# Designing a minibinder against a cyanovirin-N domain

The target is a cyanovirin-N domain-containing protein from Pyricularia.

Target sequence: MQFKTIVVSLGLFALHASATRYCQVELHADGGMGWIKLQDAILVRPGRAGKFLTDEYTVNLRTDSACNIKGKTLEGRFDYEDWKLTSIMVDV

Starting binder: QRREAEEEAYLSERERKLRRIIRRLLRREARKLGNPEKFLNLLDEVIEEFIEAYKESGDFEKVLRAFVRKYLERN

The predicted pose of the binder on its target:
Amino acid sequence: MQFKTIVVSLGLFALHASATRYCQVELHADGGMGWIKLQDAILVRPGRAGKFLTDEYTVNLRTDSACNIKGKTLEGRFDYEDWKLTSIMVDV
Amino acid sequence: QRREAEEEAYLSERERKLRRIIRRLLRREARKLGNPEKFLNLLDEVIEEFIEAYKESGDFEKVLRAFVRKYLERN
């Protein structure tokens, strides 16, 4: 009885998770010959905060419900003159 | 002549930015692998080789992974 209930619940969670929306955020620097992605993208819940964390710097950011970047801060040693964040909504 | 000098200065600035990014990313990869001495031996020739590969492929991440394997994991 308990085991069968767990299996049904797991199937329901998998279906719900497959419909979950995220903001795929990337950090880029201008390399003079194009924008270069500095590290792996992160997934941020819409309307939530996220960060890129390395041993050299931290980039904090916030998203809105449409995955727009609404705020960003930079801490540490970030030796890139021109940089940007990109964000697109994805289903995961 | 003046236009040529200004164009050459502009192109030099673009390549300097690119070299800085490449050098920093390779340094970070070497630290991740616990092998910082391999990064200290990355000469300008390796950076130039990287740039040529990037110009040829157009895929920075692919070149970065290949160079990490070639120079940072090699005996």
């Amino acid at each position: 009885m308990q085991f069968k209930t767990i299996v049904v619940s797991l199937g329901l969670f998998a279906l719900h998770a497959s419909a979950t929306r995220y903001c795929q955020v990337e950090l880029h620097a201008d390399g003079g010959m194009g924008w270069i992605k500095l590290q792996d993208a992160i997934l941020v819940r819409p309307g939530r905060a996220g960060k890129f964390l390395t041993d050299e710097y931290t980039v904090n950011l916030r998203t809105d419900s449409a995955c727009n970047i609404k705020g960003k801060t930079l801490e540490g040693r970030f030796d890139y003159e021109d940089w940007k964040l990109t964000s697109i909504m994805v289903d995961v | 002549q003046r236009r040529e000098a200004e164009e050459e200065a502009y192109l030099s600035e673009r390549e300097r930015k690119l070299r800085r990014i490449i050098r920093r990313l390779l340094r970070r990869e070497a630290r991740k692998l616990g092998n910082p001495e391999k990064f200290l031996n990355l000469l300008d020739e390796v950076i130039e080789e990287f740039i040529e590969a990037y110009k040829e492929s157009g895929d920075f991440e692919k070149v970065l992974r290949a160079f990490v394997r070639k120079y940072l994991e090699r005996n």

The structures and binding effects described here are computed predictions, not laboratory measurements.

1. What does R14Y/K55W do to the binder? R14 hydrogen-bonds to the backbone of the target's G32, and K55 rests against the target's M33. Computed binding drops sharply, and the design has no reliable placement. Two bulky rings may be hard to fit around this target loop, though either could be responsible.

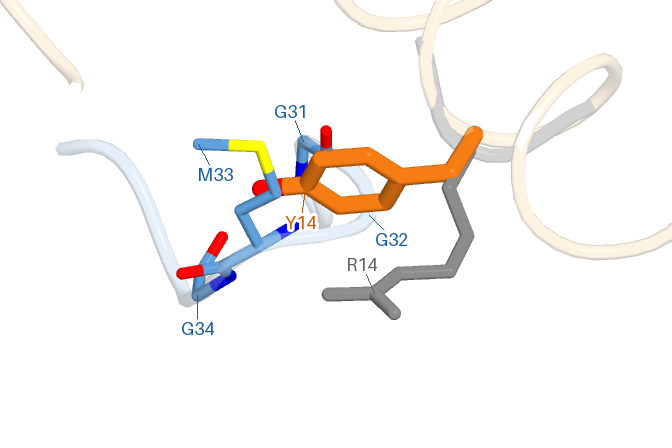
R14Y overlaid on the parent's pose near G32 and M33, with the old side chain gray, the new one orange and target residues blue. In every panel, a dashed line is a polar contact in that particular model; a bond that most other predictions lack is treated as absent in the text.

2. How does K17R/L18N/R31H fare? In the parent sequence, K17 forms a salt bridge with the target's D82, L18 touches its M33, and R31 pairs with its D55 and E56. The modelled interaction gets much weaker, leaving the pose uncertain. Arginine preserves the charge at 17, but asparagine gives up a hydrophobic surface and histidine is short and mostly neutral.

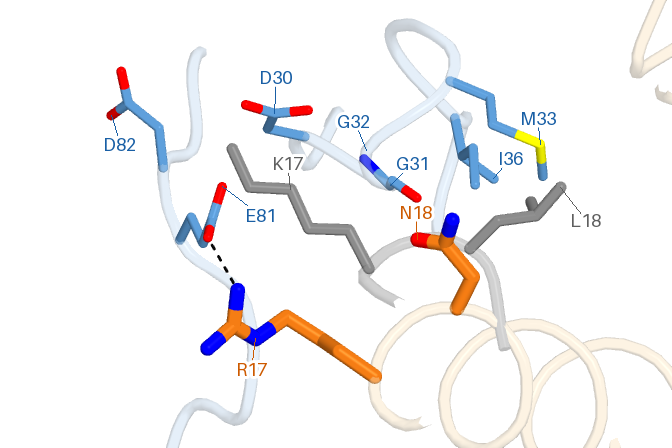
K17R and L18N near the target's D30, M33 and D82.

3. What happens with R14Y/I21L? Besides replacing R14 beside the target's G32, this changes I21, which sits against the target's I36 and Y80. The pair is predicted to be deleterious, with no clear binding mode. Leucine branches differently from isoleucine and might fit less well, but the tyrosine alone could explain the loss.

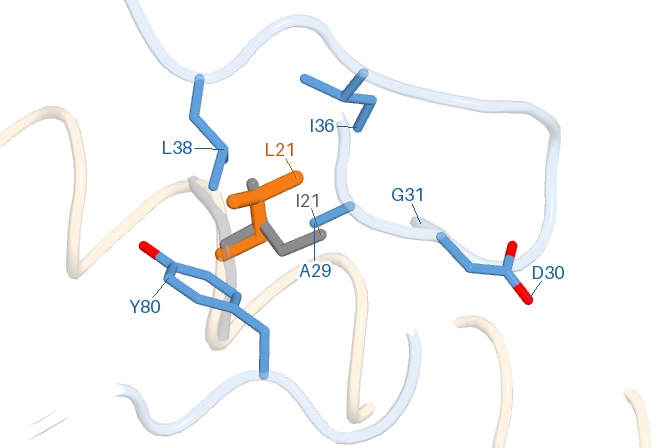
I21L overlaid on the parent's pose near the target's I36 and Y80.

4. What is the effect of R14Y/K17V/R24S/R28D? The original binder residues reach, respectively, the target's G32, D82, the acidic pair E56 and D79, and the backbone of L38. The design is predicted to destabilize the complex severely, and its position is unresolved. Removing four positive charges and adding a negative one probably suits this acidic surface poorly.

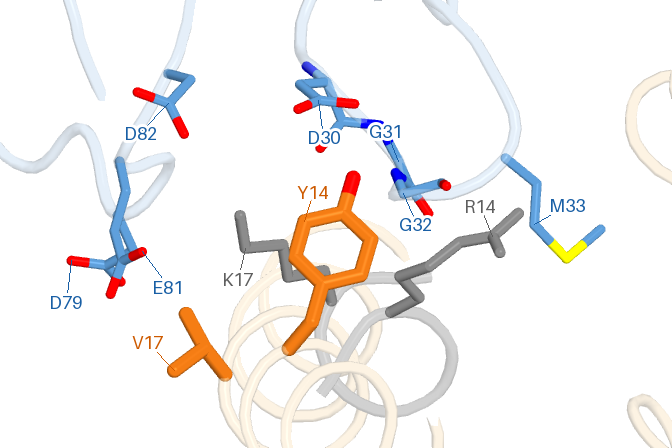
R14Y and K17V overlaid on the parent's pose near the target's G32 and D82.

5. Does R24H/K55R change the picture? Binder R24 forms salt bridges with the target's E56 and D79 and touches Y80, but also lies near the like-charged R77. Binder K55 meets the target's M33. Computed binding goes down, and no trustworthy pose emerges. Histidine may surrender the salt bridges without supplying useful packing, although K55R could also contribute.

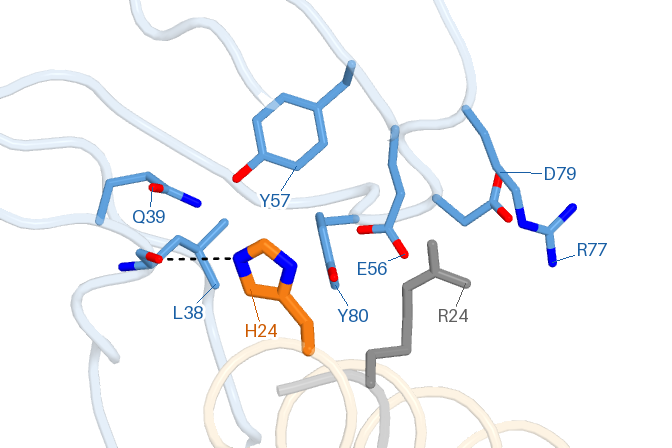
R24H among the target's E56, R77, D79 and Y80.

6. What about R14L/R20I/R24L/K55W? Binder R14 and R20 hydrogen-bond to the target backbone at G32 and D79, R24 pairs with the target's E56 and D79, and K55 lies against its M33. The modelled interaction weakens greatly. With no dependable pose to inspect, one plausible reading is that too many polar contacts vanish at once.

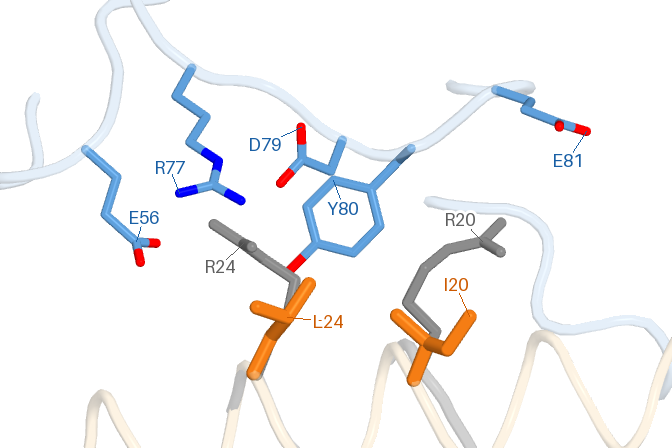
R24L and R20I overlaid on the parent's pose near the target's E56, D79 and Y80.

7. How does the binder respond to L18H/I21M/R31K/F60I? L18, I21 and F60 cover the target's hydrophobic M33, I36 and Y80, while R31 pairs with its D55 and E56. The set is predicted to be strongly deleterious, and the binder finds no definite position. Reshaping three hydrophobic contacts together may spoil their fit.

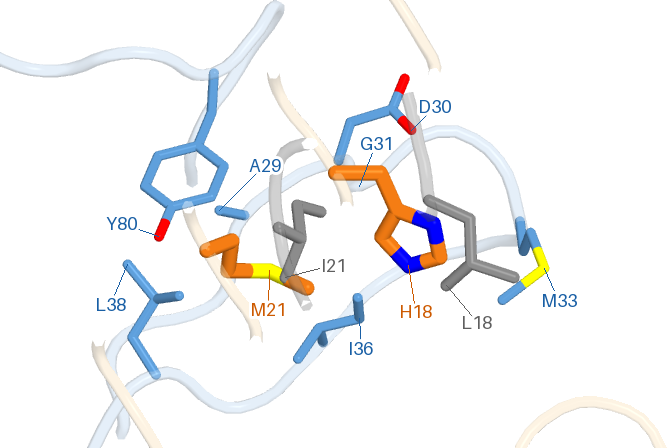
I21M and L18H near the target's M33, I36 and Y80.

8. Where does R24M/L42Q lead? Binder R24 lies between the target's attractive E56 and D79 and its repulsive R77, whereas binder L42 makes no lasting target contact. The modelled interaction gets stronger, and this design becomes the parent sequence. M24 nestles against the target's L38, E56, Y57 and F78, and binder R28 gains a hydrogen bond to Y57. A flexible, neutral side chain plausibly fits this partly hydrophobic patch while avoiding repulsion from R77. Q42 stays off the interface, but an indirect contribution cannot be excluded.

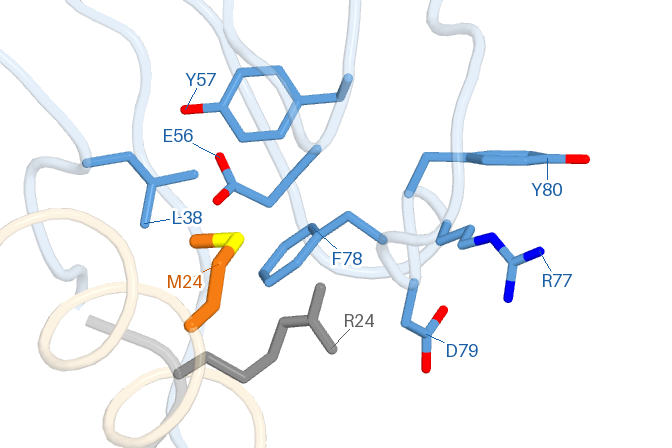
R24M beside the target's L38, E56, Y57, R77 and F78.

9. What comes of L18A/L25N/R31T/Y54F? In the new parent sequence, L18 touches the target's G31, L25 its L38, R31 its D55 and E56, and Y54 its M33. Computed binding falls steeply, with no settled pose. Lost leucine packing and lost salt bridges are both likely costs, so little can be concluded about removing the hydroxyl of Y54.

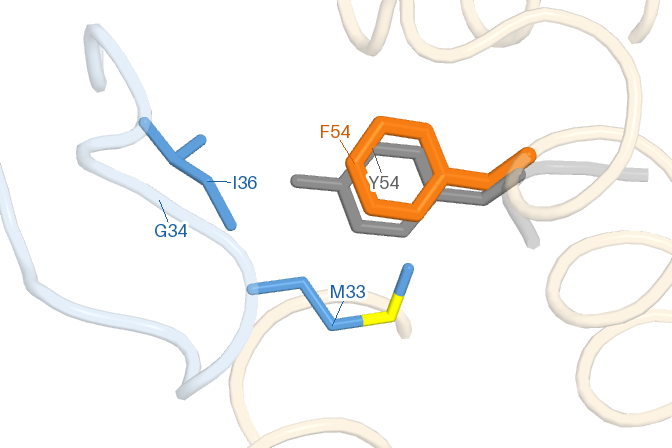
Y54F overlaid on the parent's pose near the target's M33 and I36.

10. How does L18F/R20Y/Y54I compare? Binder L18 and Y54 contact the target's G31 and M33, and binder R20 now forms a salt bridge with the target's D79. The combination is predicted to destabilize the complex greatly. Its pose is uncertain, but it removes a charge pair and redistributes bulk around the target's loop, either of which could hurt.

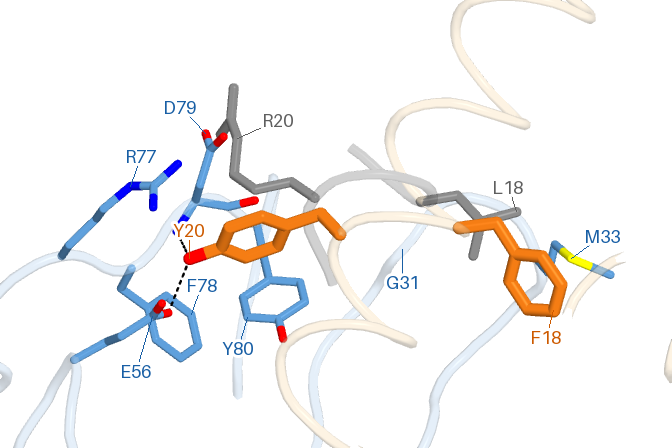
R20Y and L18F near the target's G31, M33 and D79.

11. What follows from R28Y/F60L? Binder R28 hydrogen-bonds to the target's L38 backbone and Y57 and pairs with E56, while binder F60 touches the target's I36. The change is predicted to be roughly neutral, so the parent sequence stays. Y28 lies against the target's Q39 and D40, hydrogen-bonding to the latter, and L60 still reaches I36. Binder R27 gains a salt bridge to the target's D55, while binder E61 loses its bridge to K37. The gains and losses appear to cancel.

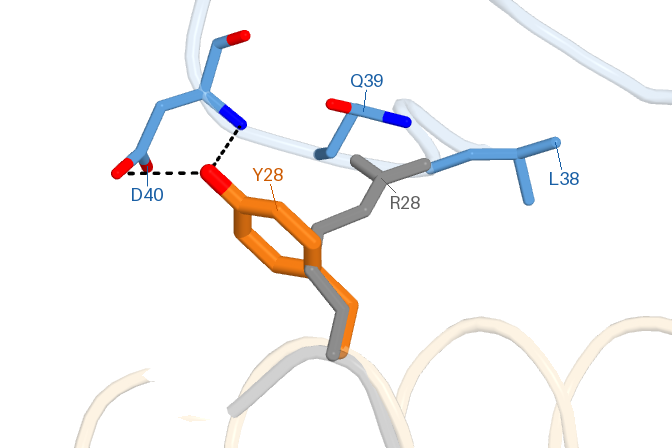
R28Y near the target's L38, Q39 and D40, with the parent binder overlaid on the new pose.

12. What difference does R31K/N35R/P36F make? Of these binder residues, only R31 consistently touches the target, pairing with D55 and E56. Computed binding goes down. None of the new side chains holds a target contact, even though lysine retains the positive charge. Arginine's longer reach and broader charged group may matter here, although the other substitutions could have shifted the helices.

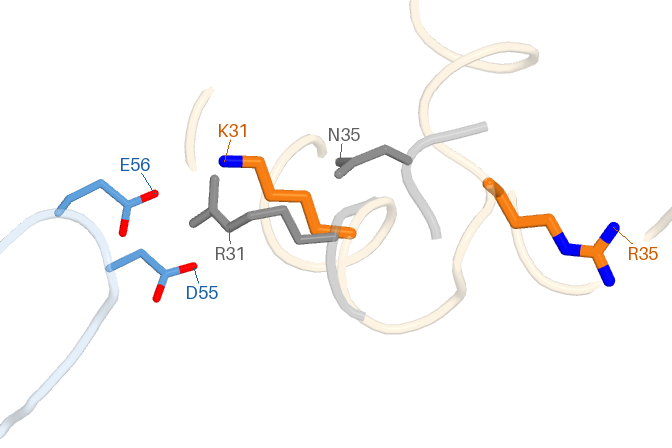
R31K and N35R, shown with the target's D55 and E56.

13. How does R14S/R28M/P36Y/E48A play out? Binder R14 contacts the target's G32, and R28 engages its L38, E56 and Y57. Binder P36 and E48 have no persistent target contacts. The design is predicted to stabilize the complex and becomes the parent sequence. M28 settles against the target's T54, E56 and Y57, S14 only grazes G31 and G32, and Y36 and A48 remain off the interface. Binder K17 and R27 gain salt bridges to the target's D30 and E56, respectively. Methionine may add useful packing while R27 takes over the charge pair, but no single substitution can be credited.

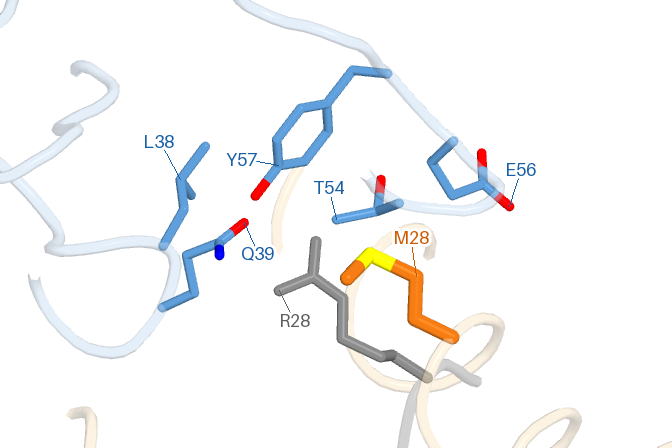
R28M beside the target's T54, E56 and Y57.

14. What does K17N/L18S/M24E/K55V do? Binder K17 pairs with the target's D30 and D82, L18 and K55 touch its G31 and M33, and M24 covers the patch around its L38 and F78. The modelled interaction becomes far weaker and the placement unreliable. Likely causes include the lost lysine salt bridges and a glutamate pushed toward hydrophobic residues and the target's acidic E56.

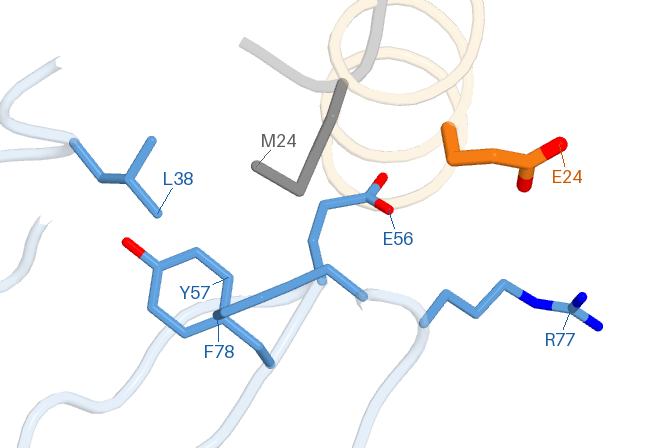
M24E overlaid on the parent's pose near the target's L38, E56, Y57 and F78.

15. And L18Y/R27F/M28Y/F60M? Binder L18 meets the target's G31, R27 pairs with its E56, M28 lies along its T54, E56 and Y57, and F60 touches its I36. Computed binding plunges, without a convincing pose. Tyrosine at 28 was tolerated in design 11, so suspicion falls more on crowding at 18 or the lost R27 charge, though the surroundings have changed.

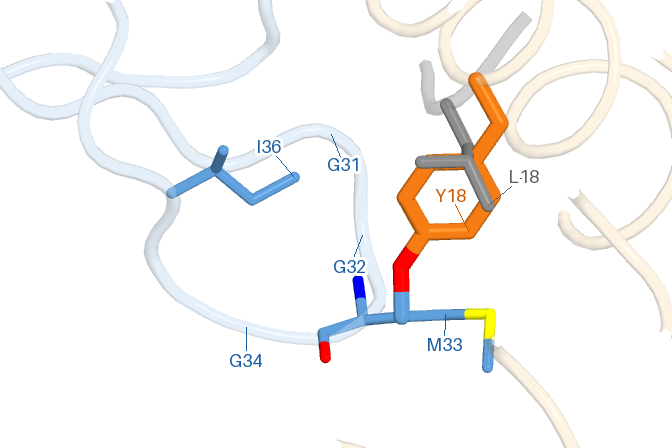
L18Y near the target's G31, G32 and M33.

16. What is the result of R2N/E6A/F50N? R2 and E6 belong to the binder's first helix and F50 to its third, and none keeps contact with the target. The substitutions are predicted to be highly deleterious, leaving no well-defined pose. Interface contacts do not explain this. Replacing a large hydrophobic residue with asparagine at 50 might undermine the binder's own fold.

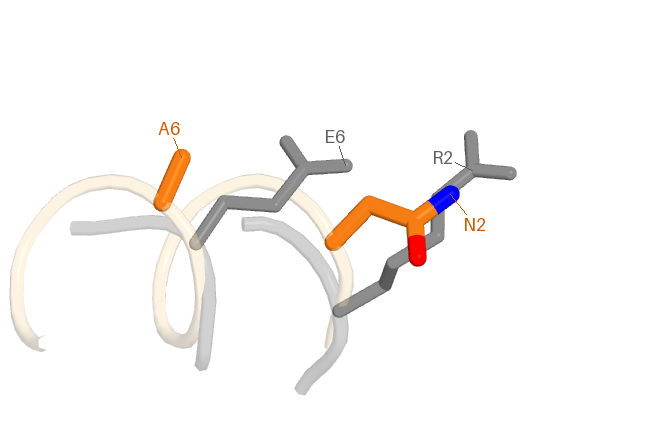
R2N and E6A overlaid on the parent's pose, with no target residue close enough to show.

17. What happens with N35V/I47V/I51A? All three sit in the binder's third helix, without sustained target contacts. The change is predicted to be beneficial and is kept. The new side chains also stay off the target, while binder L18 loses its contact with the target's G31 and R27 retains its salt bridge but no longer lies snugly against E56. These contacts do not account for the gain, which might reflect an adjustment among the binder's helices.

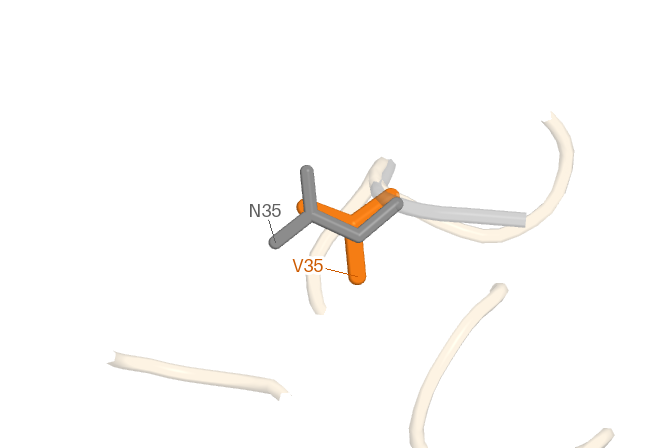
N35V, with no target residue close enough to show.

Design 17 is the best overall, with a confidently modelled interface and far stronger predicted binding than the start. It carries R24M/L42Q, R14S/R28M/P36Y/E48A and N35V/I47V/I51A.

Final binder: QRREAEEEAYLSESERKLRRIIRMLLRMEARKLGVYEKFLNQLDEVVAEFAEAYKESGDFEKVLRAFVRKYLERN

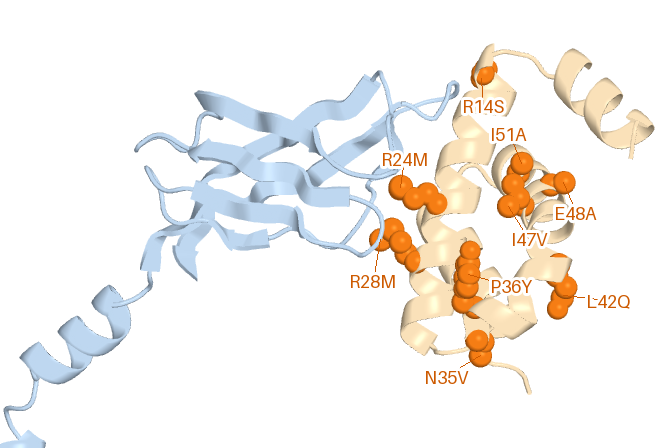
The final complex, with the target pale blue, the binder pale orange and side chains that differ from the start as orange spheres.

For this target, the predictions favor a hydrophobic stripe along the binder's second helix. I21 meets the target's A29, I36 and Y80, and L25 meets its L38. Flexible methionines at 24 and 28 cover the target's surface around T54, E56, Y57 and F78. From the other helices, Y54 and K55 rest against the target's M33, and F60 against its I36, where leucine also appears acceptable.

Around that stripe, the models favor complementary charges: binder K17 for the target's D30 and D82, arginines at 27 and 31 for its E56, and binder E61 for its K37. Binder R20 lies against the target's Y80. A small serine is enough at 14, where it hydrogen-bonds to the target's G32 backbone in the final model.

The predictions argue against stripping several positive charges without compensating contacts, placing acids at 24 or 28, adding bulk at 14 or 55, and replacing L18, R31 or F50. Every design changed several residues together, so these warnings apply more firmly to the combinations than to any one substitution.